# Mutating a minibinder against a PPOX class enzyme

The target is a PPOX class probable F420-dependent enzyme from Actinomycetota.

Target sequence: MADLNEAVVQRLLEGRNHAVISTHTQDGAIHSAVVWVNVEDGMPAVNSAIGRRWPANAERDSRVTLLVYDPANPYEYVEIRGRATGRTAGADDHIDRLAQKYLGVDRYPFRAEGERRITYLVEPELVRHQQQ

Starting binder sequence: SDGYSPEQQRTARRLMREIHRFASNGQMTMENAQRLIRLLVRAHENGQISREQYRRLLRELKRDFRPFFFDQ

Co-folded model of the target and the binder:
């Protein structure tokens, strides 16, 4: 079992790696989505628009799993199980920081009119690091 | 303020051609997607294309490079 603070775990979270967030649907299934991830306030952080499916799932049931892997070495990955807490304060700046990380632009360019952003911070309960 | 100048129309057509050129030439890489995004952002910031042209070009870029873009 790994610790969130280990350098290898932090490297995968801070690298330009895509993540998968898995949330629980109301009928008990798992919904998975590809997301951008970084570290905010010492926790894995993801962003979405209010009203989308995985944020609505996470608001109803905060249990989430993040999977982050290195696309250059897909057998190296981190699984983080934890609880997601939504935060609207600073979420516009957060999606811009993610756009800087993943796209290299100052502002997230794909916002819709009237869209409201939300950050989910994931407090870890279990961290696994697998490598070959 | 309300319409497109001839210069803006020429610039928007040129940028659209660049997007399609990379898509048709098999040059759909993350690096090229980022370069195109930066070109569109710069052109809009410099007034070389209107806000509506910018939005249209971004939608086209997202469609043509879909494997590199996910709705966040």
């Amino acid at each position: 079992m790994a610790d969130l603070n280990e350098a290898v775990v932090q490297r995968l979270l801070e690298g330009r790696n895509h993540a998968v967030i898995s949330t629980h649907t109301q009928d008990g299934a798992i919904h998975s989505a590809v997301v951008w991830v970084n570290v905010e306030d010492g926790m894995p952080a993801v962003n979405s628009a209010i009203g989308r499916r995985w944020p609505a799932n996470a608001e109803r049931d905060s249990r989430v799993t993040l999977l982050v892997y290195d696309p250059a070495n897909p057998y190296e990955y981190v699984e983080i199980r934890g609880r997601a807490t939504g935060r609207t304060a600073g979420a516009d700046d957060h999606i811009d920081r993610l756009a800087q990380k993943y796209l290299g632009v100052d502002r997230y360019p794909f916002r819709a009119e009237g869209e409201r952003r939300i950050t989910y911070l994931v407090e870890p309960e279990l961290v696994r690091h697998q490598q070959q | 303020s309300d319409g497109y100048s001839p210069e803006q129309q020429r610039t928007a057509r040129r940028l659209m051609r660049e997007i399609h050129r990379f898509a048709s030439n098999g040059q759909m890489t993350m690096e090229n997607a980022q370069r195109l995004i930066r070109l569109l952002v710069r052109a809009h910031e410099n007034g070389q294309i209107s806000r509506e042209q910018y939005r249209r070009l971004l939608r086209e870029l997202k469609r043509d490079f879909r494997p590199f873009f996910f709705d966040q």

All structures and effects on binding here are computed predictions, not measurements.

## Design 1: I37R

With I37R in place, predicted binding falls. Ile37, in the binder's second helix, rests against target Leu103 and Val105. With arginine there, no reliable complex is modelled, plausibly because a long, charged side chain suits this hydrophobic patch poorly. The starting binder remains the running best.

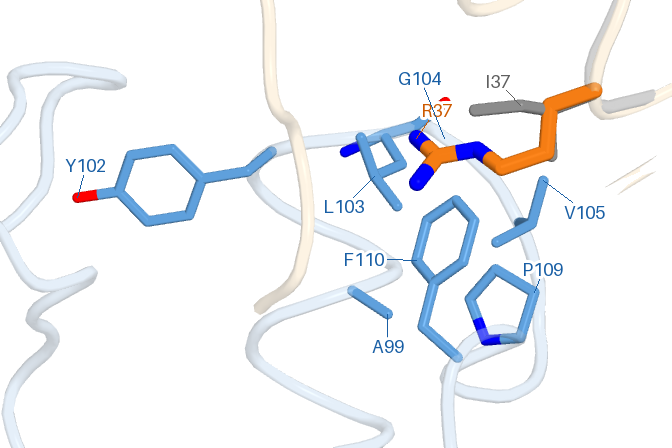
I37R overlaid on the earlier pose, with the old side chain gray, the new one orange and target residues, including Leu103 and Val105, blue. Each close-up shows one of several predicted models, with close polar atoms joined by dashes; the discussion ignores those that don't recur across predictions.

## Design 2: R51E + K62A

The R51E + K62A variant is predicted to perform on par with the running best. Both positions lie in the binder's third helix. Position 51 makes no lasting contact either way, while Ala62 touches target Phe110 as lysine did, suggesting that this contact needs no charge. Neither mutation is kept.

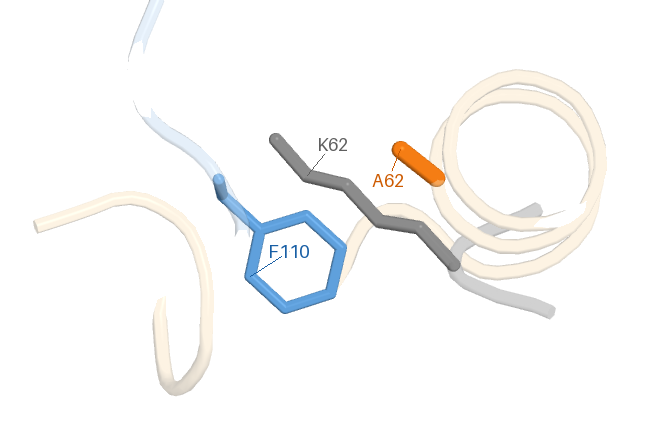
K62A beside target Phe110.

## Design 3: I37F

The binding outlook for I37F is likely negative. Isoleucine's fit against target Leu103 and Val105 gives way to an uncertain placement of the binder. Phenylalanine is also hydrophobic, so size or shape probably matters too. Ile37 stays.

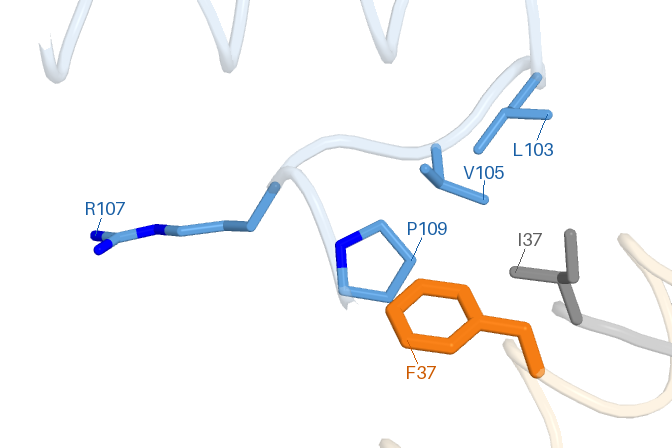
I37F near target Leu103, Val105, Arg107 and Pro109.

## Design 4: M30Y + L58I

The likely effect of M30Y + L58I is that binding gets neither stronger nor weaker. In the binder's second helix, Met30 only grazes target Arg16 and Tyr102, whereas Tyr30 meets target His18. In the third helix, Ile58 keeps target Phe110 but loses Pro109.

Elsewhere, binder Asp71 gains a salt bridge to target Arg52, but binder Gln34 leaves target Leu103 and binder Glu45 nears the like charge of target Asp106. These changes may cancel. Neither mutation is kept.

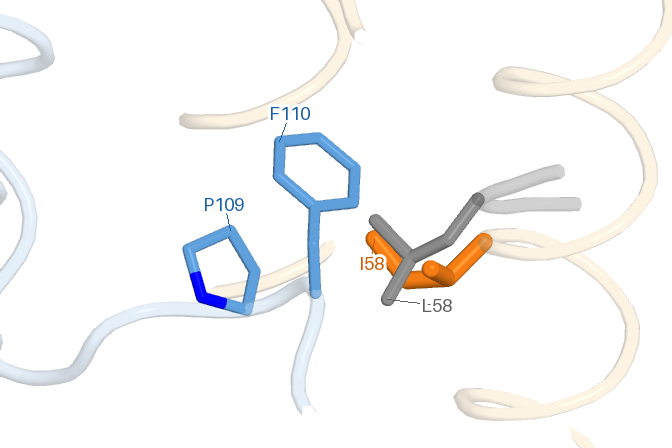
L58I beside target Pro109 and Phe110.

## Design 5: I37V + K62S + F69D

With I37V + K62S + F69D in place, computed binding falls. The original binder residues, in two helices and the tail loop, together cover target Leu103, Val105 and Phe110. Their smaller or more polar replacements yield no dependable pose. Lost hydrophobic surface is a reasonable explanation, though no single mutation can be blamed. All are dropped.

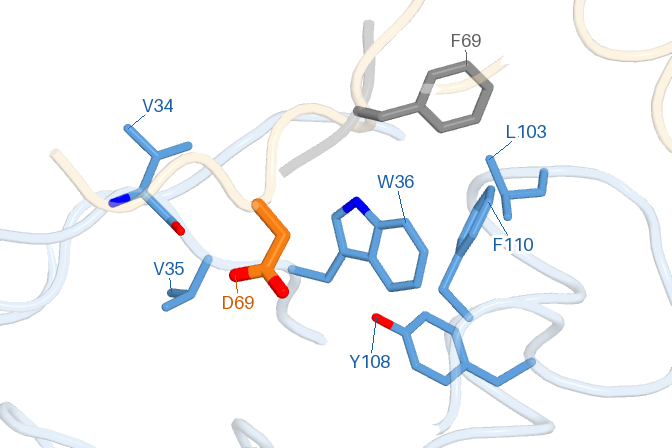
F69D overlaid on the earlier pose, near target Trp36, Leu103 and Phe110.

## Design 6: F69W

The F69W variant is predicted to perform better than the running best. In the binder's tail, Phe69 contacts target Leu103 and Phe110. Trp69 instead reaches target His18, Val34, Trp36 and Tyr102, while binder Phe70 takes over at Leu103. The broader indole ring may suit this largely aromatic surface. F69W is carried forward.

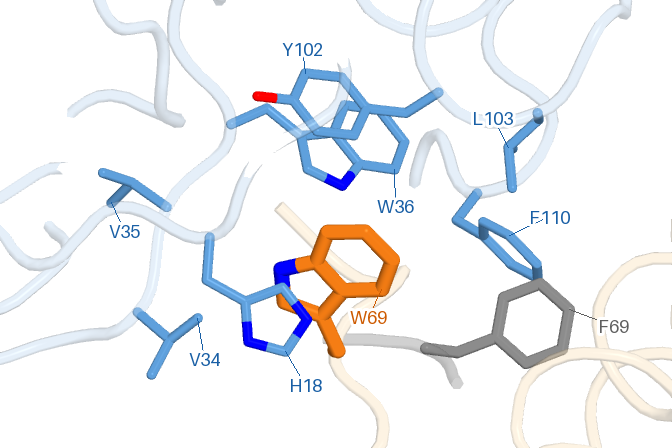
F69W among target His18, Val34, Trp36, Tyr102, Leu103 and Phe110.

## Design 7: L58Y

For L58Y, the predicted binding outlook is strongly negative. Binder Leu58 lies against target Pro109 and Phe110, and with tyrosine the complex cannot be placed reliably. Since isoleucine was tolerated alongside M30Y, the site may prefer an aliphatic side chain to a bulky ring with a hydroxyl. Leu58 stays.

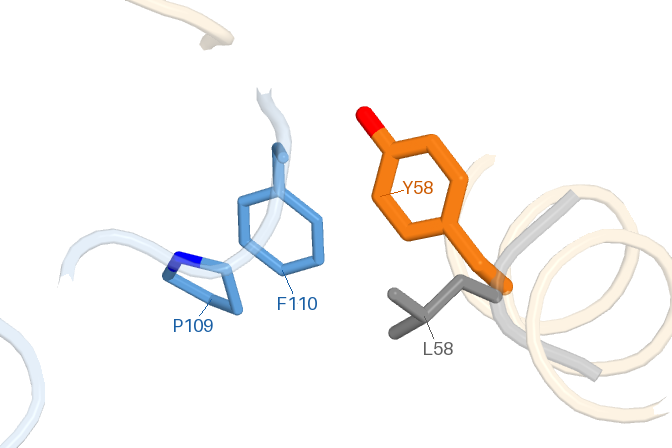
L58Y beside target Pro109 and Phe110.

## Design 8: R38Q

The expected effect of R38Q is that binding gets stronger. From the binder's second helix, both arginine and glutamine hydrogen-bond to the backbone of target Leu103. Binder Trp69 meanwhile loses target Trp36 and Tyr102, so the contacts do not explain the gain. R38Q is carried forward.

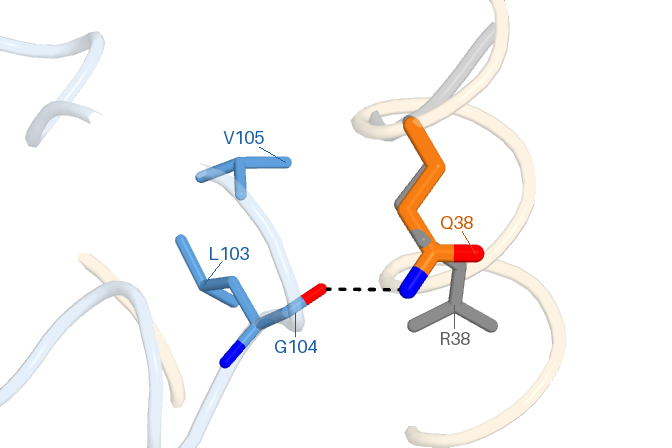
R38Q beside target Leu103, Gly104 and Val105.

## Design 9: F70P

With F70P in place, modelled binding falls. In the running best, tail residue Phe70 touches target Trp36, Leu103 and Phe110, and its backbone hydrogen-bonds to target Tyr108. Proline trades these for target His18 and Val34.

Binder Trp69 moves onto target Leu103 and Phe110, and binder Gln38 gains a bond to the target's Gly104 backbone, but binder Val41 loses target Val105. The rearrangement apparently fails to replace what Phe70 provides here, and the mutation is dropped.

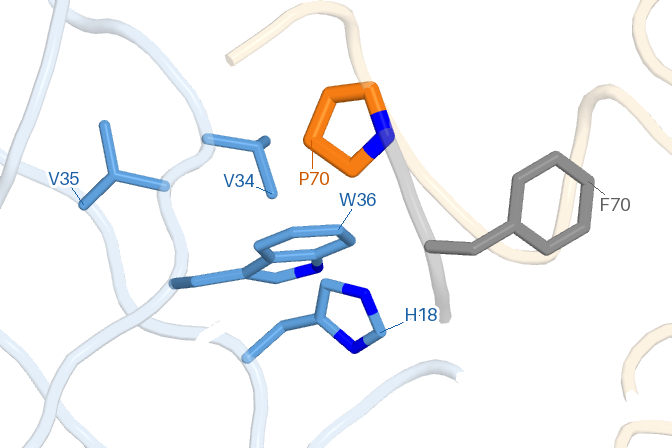
F70P with the old binder overlaid on the new pose, near target His18, Val34, Val35 and Trp36.

## Design 10: Q34R + Q72N

The Q34R + Q72N variant is predicted to outperform the running best. In the second helix, Arg34 preserves glutamine's contact with target Leu103 and its bond to the Tyr102 backbone. It also lies against target Arg16, where a new salt bridge from binder Glu31 may offset the repulsion.

At the binder's tip, the shorter Asn72 keeps hydrogen bonds to target Trp36, Arg52 and Arg117 but gives up Val35, Ile95 and Tyr108. Binder Asp71 gains target Ala33 and Trp54, while binder Phe70 loses target Leu103 and Tyr108. Both mutations are carried forward, their separate contributions unknown.

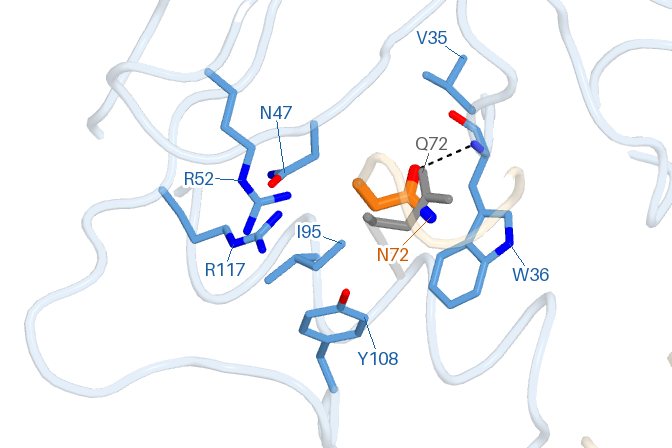
Q72N among target Trp36, Asn47, Arg52, Tyr108 and Arg117.

## Design 11: D71S

The binding outlook for D71S is likely neutral. Tail residue Asp71 sits against target Ala33 and Trp54, bonding to the latter through its own backbone. Serine only brushes target Val34, Ser48 and Arg52, so aspartate's contacts seem to add little. Asp71 stays.

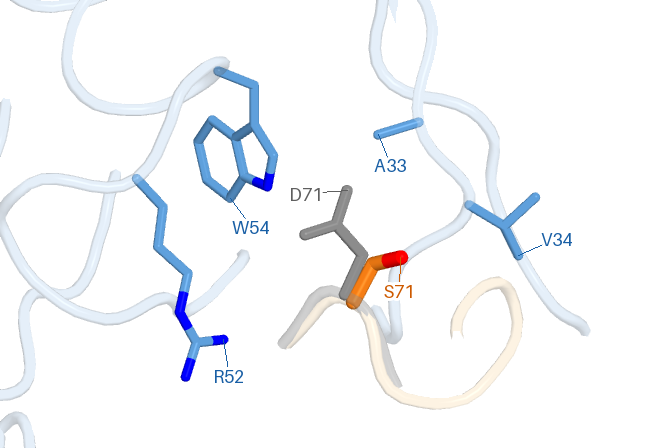
D71S near target Ala33, Val34, Arg52 and Trp54.

## Design 12: D71A

D71A is expected to make binding neither stronger nor weaker. Alanine also gives up target Ala33 and Trp54, and merely skims Asn47, Ser48 and Arg52. This binder position appears to need neither charge nor polarity. The running best is unchanged.

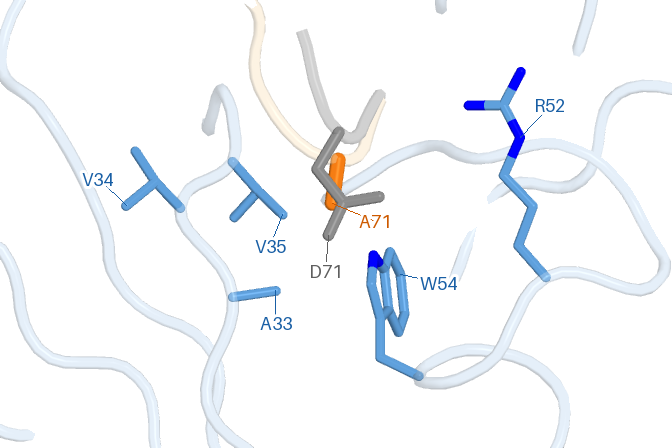
D71A near target Ala33, Val34, Val35, Arg52 and Trp54.

## Design 13: V41F

With V41F in place, predicted binding falls. Val41, in the second helix, touches target Val105. Phenylalanine keeps that contact and adds target Asp106, while binder Asp71 loses target Ala33. A large nonpolar ring may be a poor neighbour for a carboxylate. Val41 stays.

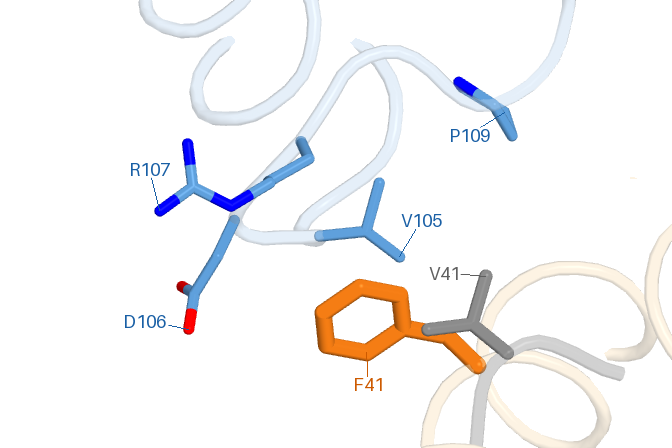
V41F beside target Val105, Asp106, Arg107 and Pro109.

## Design 14: I37F + F68Y

The I37F + F68Y variant is predicted to perform far worse than the running best. Phe37 touches target Leu103 and Phe110, as Ile37 now does, and tail residue Tyr68 reaches target His18 where Phe68 had no stable partner. Binder Gln38 shifts its hydrogen bond from the target's Leu103 backbone to Gly104.

These contacts do not readily explain so large a drop. Design 3 makes I37F a suspect, but F68Y is untested alone. Both are dropped.

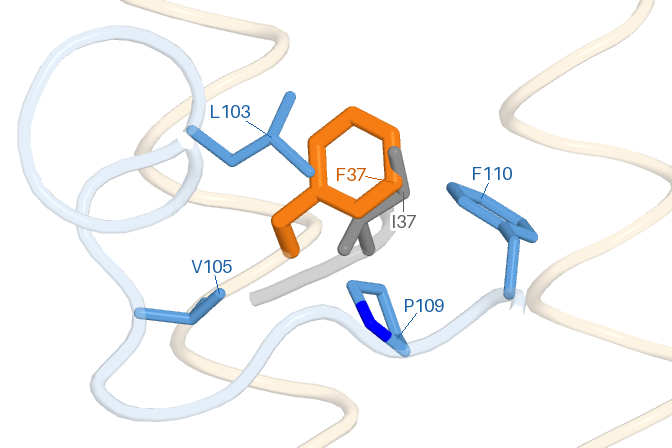
I37F among target Leu103, Val105, Pro109 and Phe110.

## Design 15: M30F + L40I + F70P

The binding outlook for M30F + L40I + F70P is likely positive. Binder Met30 hardly reaches target His18, whereas Phe30 nestles against His18, Trp36, Tyr102 and Leu103. Position 40, in the same helix, has no lasting contact before or after. Pro70 lies along target His18, Val34, Val35 and Trp36, and binder Asn72 gains a bond to the target's Asn47 backbone.

Compare design 9, where proline replaced a well-engaged ring. Here Phe70 has already lost its steady contacts, so replacing it may cost less, and Phe30 covers part of its former surface. No mutation can be credited alone, and all are carried forward.

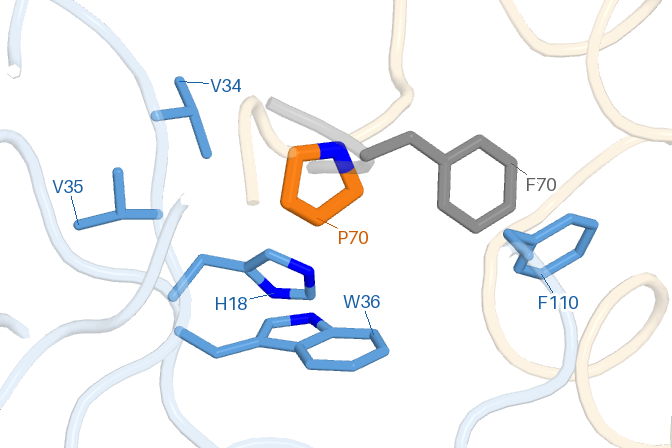
F70P near target His18, Val34, Val35, Trp36 and Phe110.

## Design 16: D71S

On this background, the likely effect of D71S is that binding stays level. Serine loses aspartate's packing against target Ala33 and Trp54, but its backbone still hydrogen-bonds to target Val34 and Trp54. This again suggests that the side chain matters little. Asp71 stays.

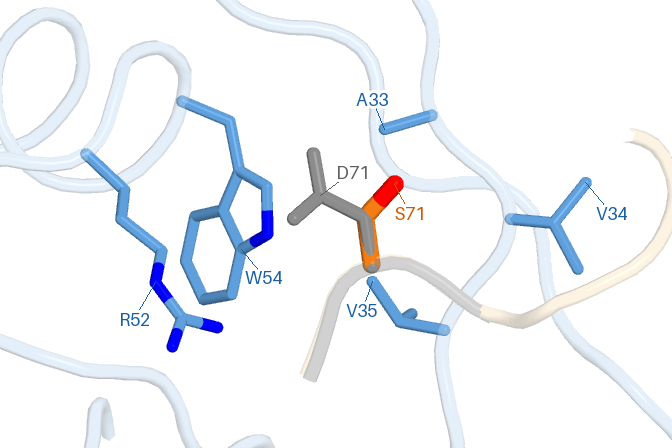
D71S near target Ala33, Val34, Val35, Arg52 and Trp54.

## The final binder: M30F + Q34R + R38Q + L40I + F69W + F70P + Q72N

Design 15 is the best overall, with a confidently modelled interface and far better predicted binding than the starting binder.

Final sequence: SDGYSPEQQRTARRLMREIHRFASNGQMTFENARRLIQLIVRAHENGQISREQYRRLLRELKRDFRPFWPDN

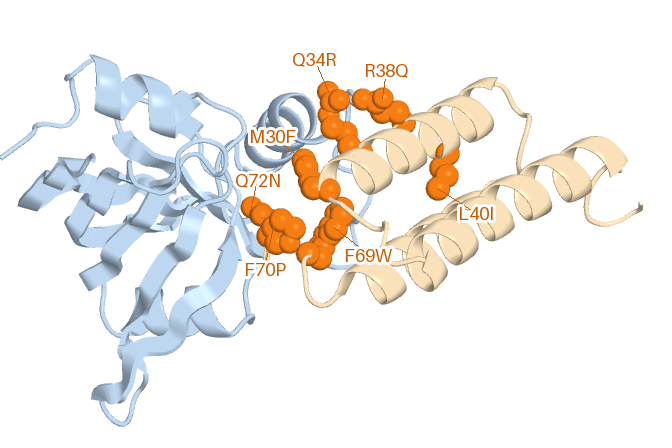
The final complex, with the target pale blue, the binder pale orange and side chains that differ from the start as orange spheres.

## What this target wants from a binder

The predictions favor hydrophobic cover for target Leu103, Val105 and Phe110, supplied by aliphatic side chains at binder positions 37, 41 and 58. Aromatic rings fit elsewhere. Binder Phe30 meets target His18, Trp36 and Tyr102, although its benefit is not isolated. Tryptophan at binder position 69 helps as a single mutation and ends up against target Phe110.

The favored polar side chains bond to the target's backbone: binder Arg34 to Tyr102, Gln38 to Leu103, and Asn72 to Trp36 and Asn47. Binder Glu31 pairs with target Arg16. The tail's own backbone bonds to target Val34, Arg52, Trp54, Tyr108 and Arg117, and binder positions 62 and 71 tolerate small side chains.

The predictions disfavor arginine at binder position 37, the aromatic replacements tried at 37, 41 and 58, and stripping hydrophobic surface from 37, 62 and 69 together. Proline at 70 depends on context: it is disfavored alone where Phe70 is well engaged, yet belongs to the best predicted combination.